# Binding a helical face of a GNAT acetyltransferase

The target is a GNAT superfamily N-acetyltransferase from Streptosporangiales, or possibly one domain of it. The site is a helical surface near its N-terminus, and the binder is a 76-residue minibinder.

Target sequence: MHHDGPGITAISAQIIDLYERCYAAPPWSETPEQLGRYPAKLAAGAAKPGFSALTTSDGAGRLTGVCYGWPTPDELSGNRVYDALVTAFGLPAATALTRGAFEVVELFVHPGHQGQGIGARLLDRMTAGRSSAWLITDPGAPAAGLYRRLGWREAGPLPPDFYPRSRASVFTLTRPDA

Starting binder: DDVDDLDLDLDDLDDPTAASVRKAIKYMRYEGGYKRDQIRIILPIPLDAFRKRASNADDDDGSDDFYSELLEVLSQ

Predicted complex (target, then binder):
């Protein structure tokens, strides 16, 4: 099911609950302080121009998967992610990787529903009709294997301190028949 | 006032918390450059989450106020 930014408020409590179920658990094991920051991060994202979200639900109407993001702004400034892109690649290359591209910001699937292709279907639907997309993930994590099977390419690493306990790399997808 | 055009009800909050929310609204309008419609999208989500935590917490400090939590995310 698709949601725009203004539409997120109606389901935000369910999205926040699903985020907590995913990220309080190993290997992420986010602290209560880290989890407590997520509602504001979701809300700030929902106000971004071009914000788009997809959700999946079970037969009882409970959320099983969430994917959202927004188009990359023309100006790569004003946040930690874009600063890291510019630091890692330099401004011309960071711009070339992201201009006109959709940033996939969050993708998470209920722990009890993993392994059923939900994440792959959400990514496929999110990127359908878009010429390019990018995301950040640990290139050694299982999710990176999924992204590679779906045609995403690793473009390069972010600075070593971007994630506190893991590596972070930019992955890109190009769809010339979009 | 700043709250009335946002269609928010702060009556369930104690006075320090309501003041913290009003401070966050002023920041968003006058320092953060957020428009009314953006504030209407942004504010309800973290405020509802904060209400849930506040209803379960002791009155002692040990948790950030609403303004501080929101500012940390928005000022990145």
């Amino acid at each position: 099911m698709h949601h725009d930014g203004p539409g997120i408020t109606a389901i935000s409590a369910q999205i926040i609950d699903l985020y907590e179920r995913c990220y309080a658990a190993p290997p992420w094991s986010e602290t209560p302080e880290q989890l407590g920051r997520y509602p504001a991060k979701l809300a700030a994202g929902a106000a971004k121009p071009g914000f788009s979200a997809l959700t999946t639900s079970d037969g009882a109407g409970r959320l099983t998967g969430v994917c959202y993001g927004w188009p990359t702004p023309d100006e790569l400034s004003g946040n930690r992610v874009y600063d890291a892109l510019v630091t890692a690649f330099g401004l011309p290359a960071a711009t070339a990787l992201t201009r006109g591209a959709f940033e996939v910001v969050e993708l998470f699937v209920h722990p009890g529903h993993q392994g059923q292709g939900i994440g792959a279907r959400l990514l496929d639907r999110m990127t359908a009709g878009r010429s390019s997309a990018w995301l950040i993930t640990d290139p050694g994590a299982p999710a990176a294997g999924l992204y590679r099977r779906l045609g995403w390419r690793e473009a390069g690493p972010l600075p070593p301190d971007f994630y506190p306990r893991s590596r972070a790399s930019v992955f890109t997808l190009t769809r010339p028949d979009a | 006032d700043d709250v009335d055009d946002l269609d928010l009800d702060l009556d369930d909050l104690d006075d320090p918390t309501a003041a913290s929310v009003r401070k966050a609204i002023k920041y968003m309008r006058y320092e953060g450059g957020y428009k009314r419609d953006q504030i209407r999208i942004i504010l309800p989500i973290p405020l509802d989450a904060f209400r849930k935590r506040a209803s379960n917490a002791d009155d002692d400090d040990g948790s950030d106020d609403f303004y501080s939590e929101l500012l940390e995310v928005l000022s990145q």

The site spans the target's helical residues from Gly5 to Asp17 and from Gly36 to Ala47, which the binder meets with its third and fourth helices. All structures and binding effects here are model predictions, and experiments might show otherwise. Mutations always refer to the binder, and each trial is compared with the baseline, the best design so far.

## Trial 1

Ile41Val + Arg53Val + Glu72Val has the predicted consequence of greatly weakened binding. In the baseline, binder Ile41 rests against target Pro6, Ala46 and Ala47, Glu72 forms a salt bridge with target Arg37, and Arg53 only grazes target Gly36. The variant has no reliable pose, perhaps because it both shrinks a hydrophobic contact and removes a charge pair.

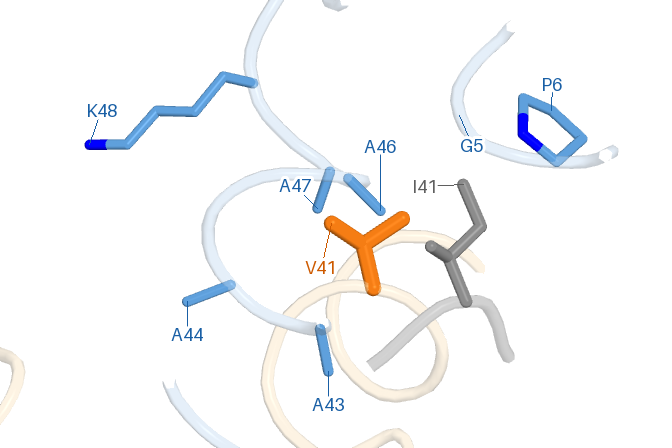
Ile41Val overlaid on the baseline pose near target Pro6, Ala46 and Ala47, with the old side chain gray, the new one orange and target residues blue. Throughout, dashed lines are the polar contacts of just the one model drawn; the text counts only contacts that most of the models share.

## Trial 2

Taken together, Asp15Gly + Glu31Lys + Glu72Asp appears strongly to disfavor predicted binding. The model no longer places the binder confidently. Only position 72 had a steady contact, with target Arg37, and aspartate keeps its charge. The two helix 2 mutations might disturb the binder's fold, but the contacts do not settle the cause.

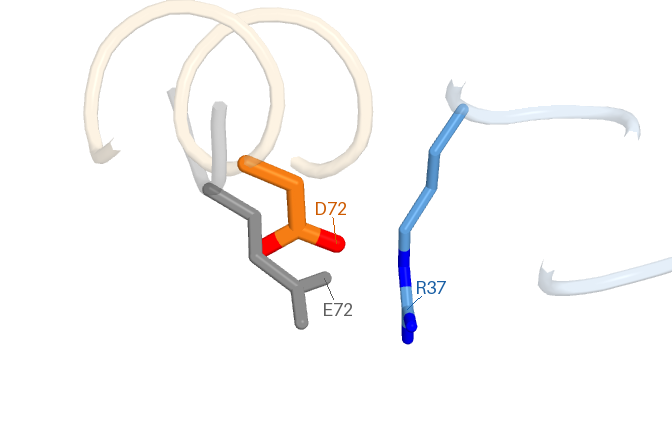
Glu72Asp overlaid on the baseline pose beside target Arg37.

## Trial 3

The Ile45Leu + Lys52Arg + Leu74Val variant loses much of its predicted affinity, and its pose becomes uncertain. Binder Ile45 lies among target Thr9, Ser12, Pro39 and Ala43, whereas the other two positions are peripheral. Leucine is equally hydrophobic but branches differently, so shape may matter here.

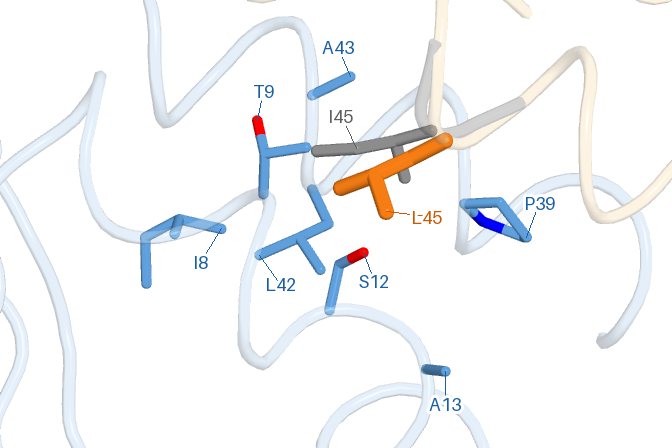
Ile45Leu overlaid on the baseline pose among target Thr9, Ser12, Pro39 and Ala43.

## Trial 4

With Ile41Gln + Ile45His in place, predicted binding is far weaker than for the baseline. Both isoleucines cover largely nonpolar target surface, and no dependable pose survives their replacement. Polar side chains probably pay to shed water here without finding enough hydrogen-bond partners.

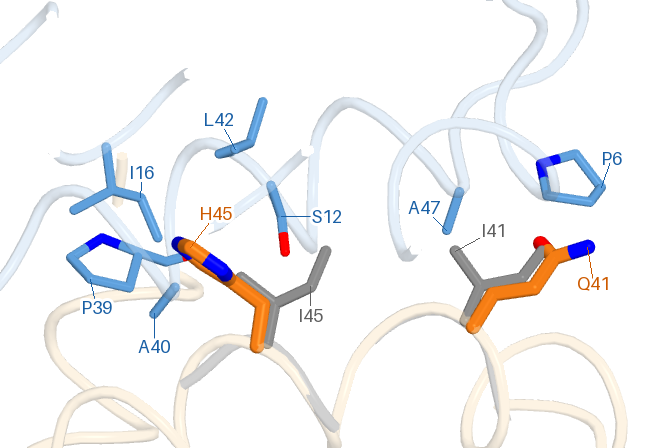
Ile45His and Ile41Gln overlaid on the baseline pose near target Pro6, Ser12, Pro39 and Ala47.

## Trial 5

The computed effect of Ile45Leu + Pro46Gln + Val73Asp on binding is strongly negative. Binder Pro46 lies against target Pro39 and Ala40, and Val73 against target Ala40 and Lys41. Making both polar while reshaping position 45 plausibly explains why the model cannot settle on a pose.

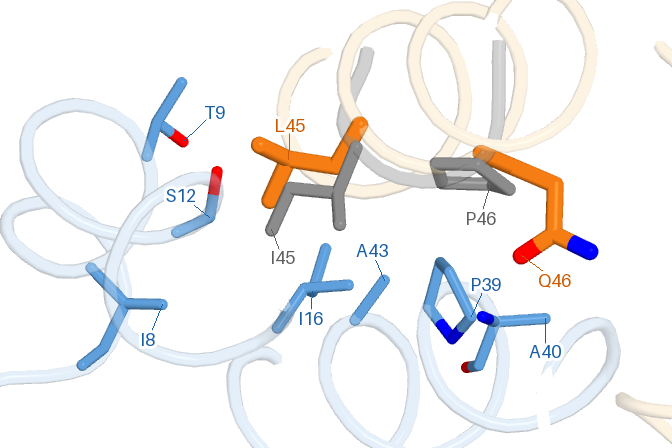
Ile45Leu and Pro46Gln overlaid on the baseline pose near target Thr9, Pro39, Ala40 and Ala43.

## Trial 6

Ile41Leu + Leu70Val + Leu74Glu results in greatly weakened predicted binding, without a trustworthy pose. Binder Leu70 and Leu74 only brush target Ala40 and Ala44, respectively. They may support the binder's own fold, or leucine may fit poorly where Ile41 meets target Pro6.

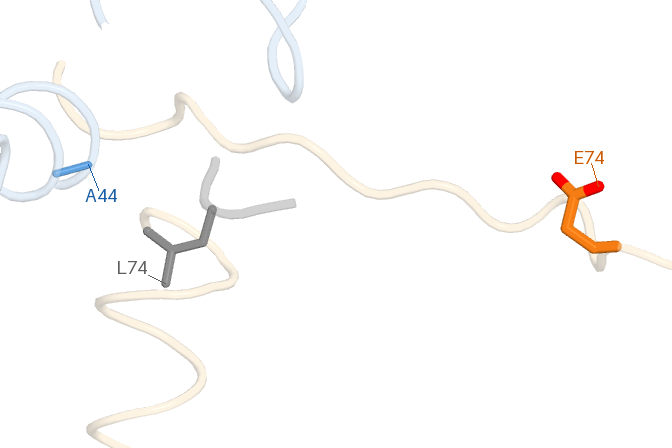
Leu74Glu overlaid on the baseline pose beside target Ala44.

## Trial 7

As a set, Ile42Val + Ile45Met + Glu72Gln appears heavily to disfavor modelled binding. It shortens a side chain that covers target Ala43 and Ala47, makes the central position 45 more flexible and neutralizes the partner of target Arg37. Any of these could account for the unresolved pose.

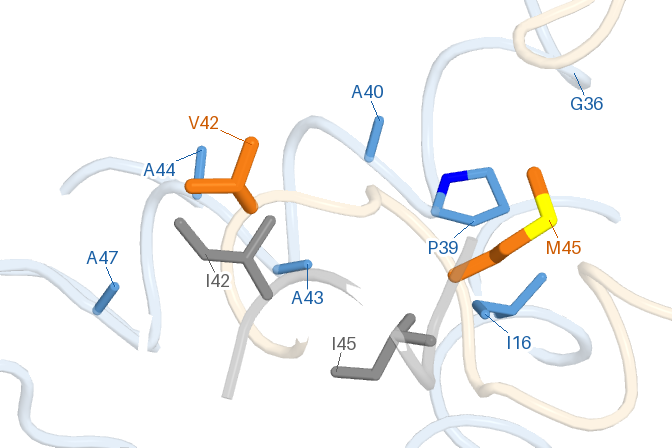
Ile45Met and Ile42Val overlaid on the baseline pose near target Pro39, Ala43 and Ala47.

## Trial 8

The Glu69Asn variant gains predicted affinity and becomes the baseline. Glu69, on binder helix 4, skims target Gly36, while the asparagine makes no steady contact. The contacts therefore do not explain the gain, although removing a charge at the interface edge may help.

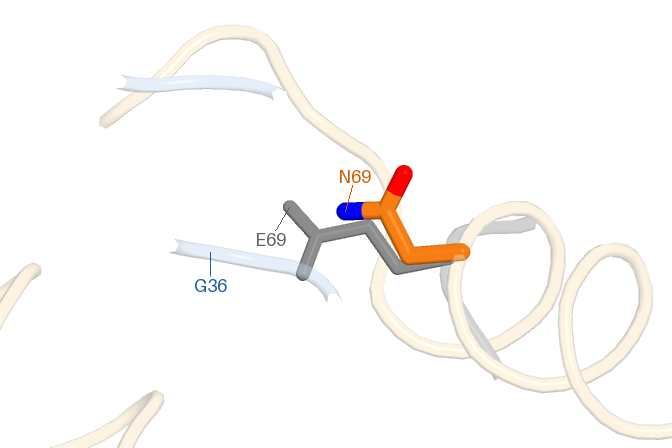
Glu69Asn beside target Gly36.

## Trial 9

With Ile41Leu + Ile45Asn + Ala49Val in place, computed binding is much weaker than for the baseline. All three positions line the contact face of binder helix 3, with Ala49 against target Pro39. The pose becomes unreliable, possibly because asparagine gives up hydrophobic packing and valine needs more room than alanine.

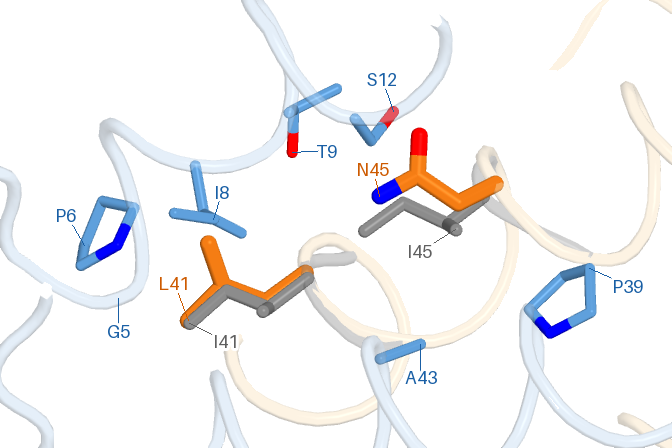
Ile45Asn and Ile41Leu overlaid on the baseline pose near target Pro6, Thr9, Pro39 and Ala43.

## Trial 10

The predicted effect of Ile42Phe + Ile45Gln + Val73Asp is strongly negative, leaving no well-defined complex. Phenylalanine may be too bulky against target Ala43 and Ala47, and the other mutations make nonpolar contacts polar. Binder Val73 now neighbors target Arg37 as well as Ala40 and Lys41, yet those positive charges do not rescue the variant.

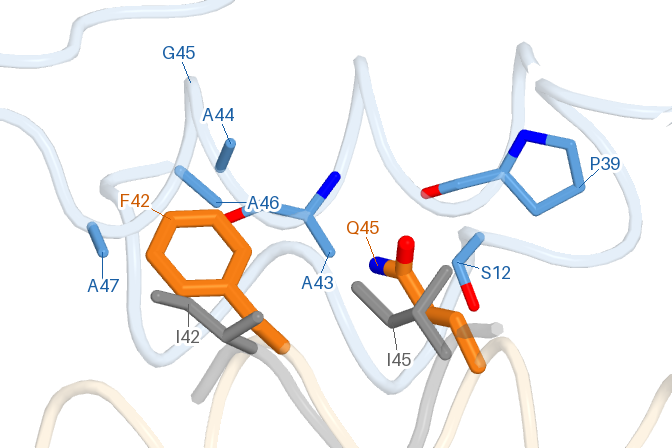
Ile45Gln and Ile42Phe overlaid on the baseline pose near target Ser12, Pro39, Ala43 and Ala47.

## Trial 11

Ser20Leu + Asp48Ala leads to strengthened predicted binding, and both mutations are carried forward. Neither position contacts the target steadily, before or after. Elsewhere, binder Asn69 gains a hydrogen bond to the target's Gly36 backbone and packs against Arg37, while binder Pro46 leaves target Ala40 and Val73 leaves target Arg37. Leucine and alanine both favor helices, so the benefit may be indirect.

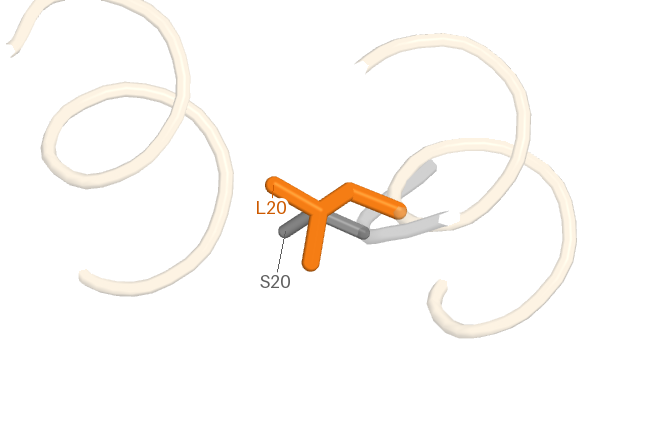
Ser20Leu, with no target residue close enough to be drawn.

## Trial 12

In combination, Lys52Glu + Asp58Gly + Gln76Asn appears strongly to disfavor predicted binding. Binder position 76 keeps its backbone hydrogen bond to target Arg80, and position 58 stays out of contact. Lys52 lightly touches target Asp17 but the glutamate does not, so charge repulsion is a plausible contributor.

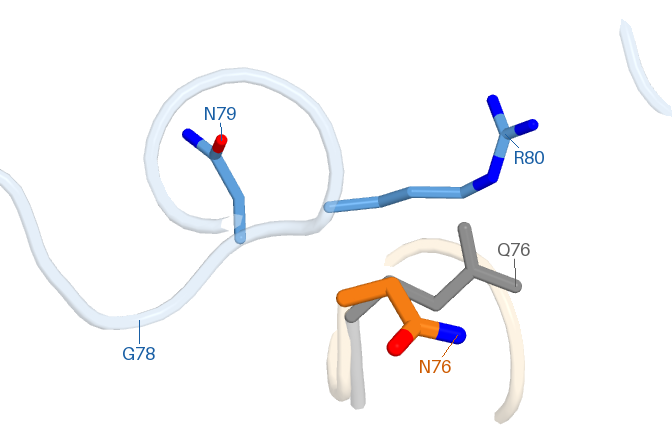
Gln76Asn near target Gly78, Asn79 and Arg80.

## Trial 13

The Pro44Val + Pro46Leu + Gln76Asn variant gains computed affinity and replaces the baseline. Binder Val44 packs against target Thr9, which proline only grazed, and Leu46 reaches target Ala43 as well as Pro39. Asn76 gives up the hydrogen bond to target Arg80 and merely brushes Gly78. Removing two prolines probably regularizes helix 3 while adding nonpolar surface, though no mutation is isolated.

The surrounding interface shifts too. Binder Gln38 hydrogen-bonds to the target's Ala47 backbone, Ile41 reaches target Thr9, and Ile45 trades target Pro39 for Leu42. Target Arg37 loses both its packing with binder Asn69 and its salt bridge with Glu72.

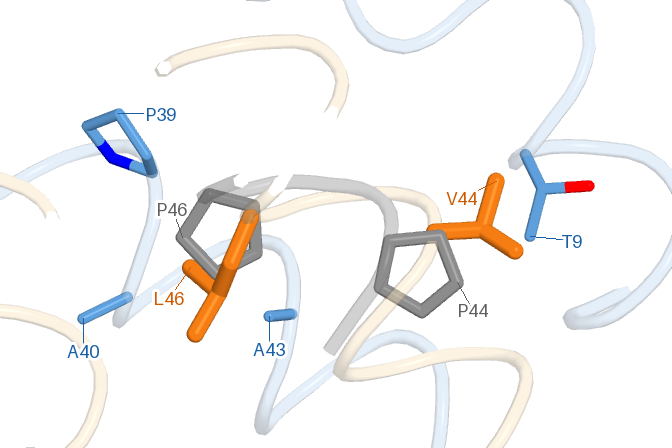
Pro46Leu and Pro44Val near target Thr9, Pro39, Ala40 and Ala43.

## Trial 14

With Asp37Glu + Ser68Ala + Glu72Asp in place, predicted binding is stronger than for the baseline, and all three are kept. Binder Glu37 and Ala68 make new contacts with target Pro6 and Arg37, respectively, and Asn69 picks up target Pro39. Binder Asp72 restores the salt bridge to target Arg37, where the glutamate had come to rest on target Ala40. Glu72Asp also occurs in trial 2, so its value may depend on the surrounding sequence, or its companions there may have caused that loss.

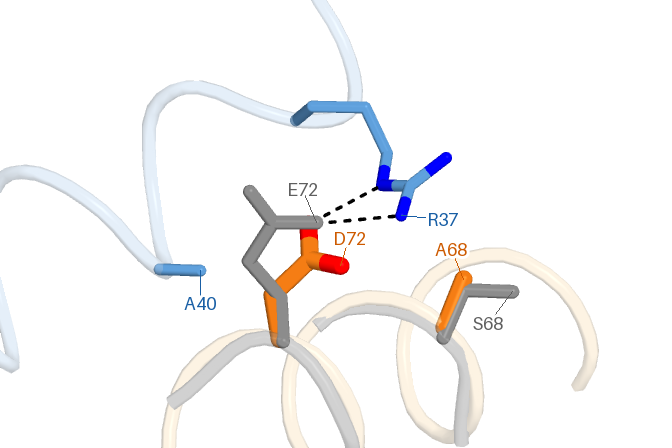
Glu72Asp and Ser68Ala near target Arg37 and Ala40.

## Trial 15

The modelled effect of Tyr34Leu + Arg36Lys + Asn56Arg on binding is negative. Binder Arg56 forms a new salt bridge with target Glu20, while positions 34 and 36 remain out of contact. The contacts leave the loss unexplained, but show that an added charge pair need not improve a design.

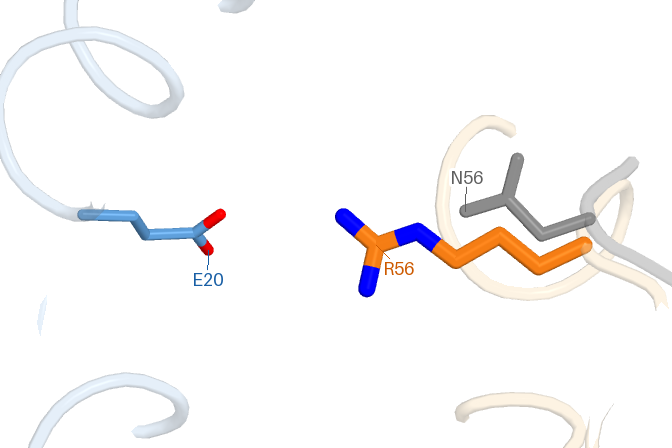
Asn56Arg beside target Glu20.

## Trial 16

Asp61Ser leaves predicted binding essentially preserved, and the baseline stands. Neither side chain at this binder loop position engages the target steadily, which is consistent with a neutral outcome.

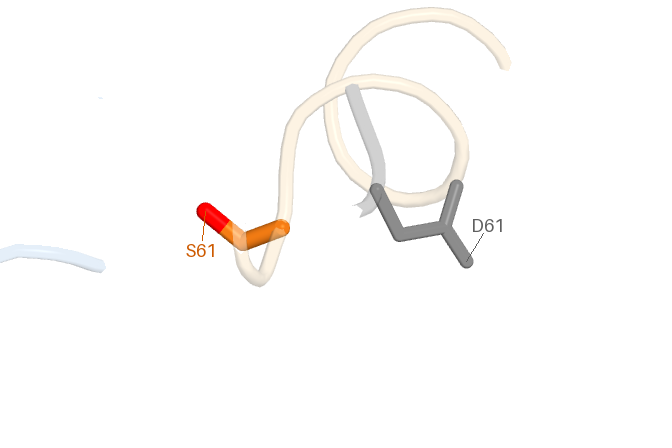
Asp61Ser, with the old binder overlaid on the new pose and no target residue close enough to be drawn.

## Trial 17

Taken together, Ile45Arg + Leu46Ala + Ala48Lys appears sharply to disfavor computed binding, and no firm pose emerges. Arginine brings charge to a position packed among target Thr9, Ser12, Leu42 and Ala43, while alanine offers less cover for target Pro39 and Ala43. Lysine adds another charge near target Ser12. The combination probably dismantles the hydrophobic center.

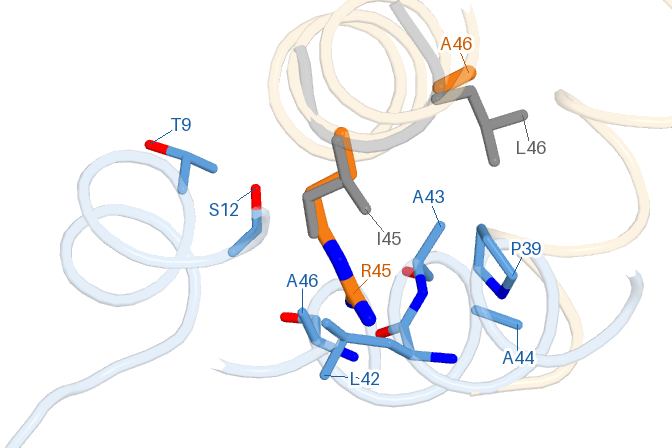
Ile45Arg and Leu46Ala overlaid on the baseline pose near target Thr9, Pro39, Leu42 and Ala43.

## Trial 18

The Ala49Lys variant loses much of its predicted affinity. Binder Ala49 sits against target Pro39, and this mutation alone is enough to leave the pose uncertain. Together with the valine variant of trial 9, it suggests that there is little room for a larger side chain.

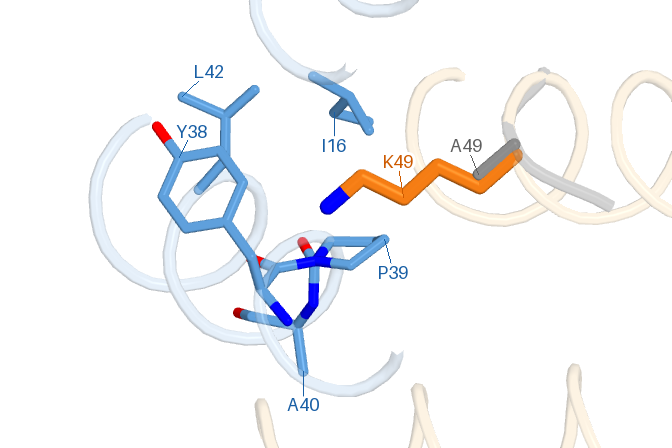
Ala49Lys overlaid on the baseline pose near target Ile16, Tyr38, Pro39 and Leu42.

## What the target asks of a binder

The best design comes from trial 14. It accumulates the mutations of trials 8, 11, 13 and 14, and is predicted to bind far better than the start, with a confidently modelled interface.

Final binder: DDVDDLDLDLDDLDDPTAALVRKAIKYMRYEGGYKREQIRIILVILLAAFRKRASNADDDDGSDDFYANLLDVLSN

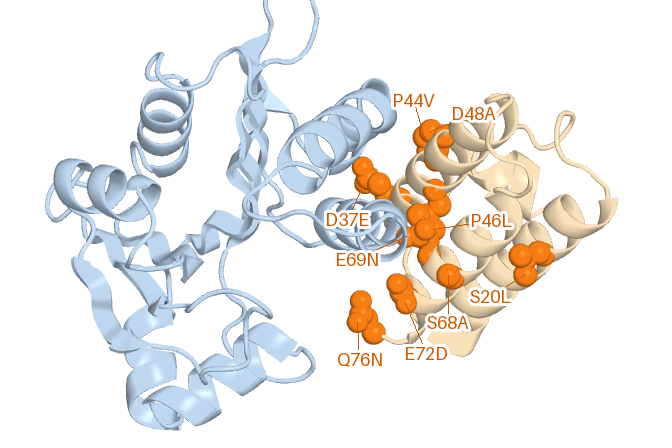
The final complex, with the target pale blue, the binder pale orange and side chains that differ from the start as orange spheres.

The predictions favor an aliphatic face on binder helix 3. Ile41, Ile42, Val44, Ile45 and Leu46 cover the target's Pro6, Thr9, Pro39, Leu42 and alanines 43, 46 and 47, with a small Ala49 against target Pro39. On helix 4, binder Ala68 and Val73 add compact contacts with target Arg37 and Ala40, respectively.

Around this center, the models favor matched polar groups. Binder Asp72 pairs with target Arg37, and binder Lys52 with target Asp17. Binder Gln38 hydrogen-bonds to the target backbone at Ala47, and Asn69 does so at Gly36 and Ala40.

The predictions argue against a large side chain at binder position 49 and, less directly, against prolines at 44 and 46, an acid at 52 or 73, and polar residues in the hydrophobic center. Every variant replacing Ile41 or Ile45 fares far worse, even with conservative substitutions. Those variants all carry other mutations, so neither position is tested alone, but keeping both isoleucines is the choice the predictions best support.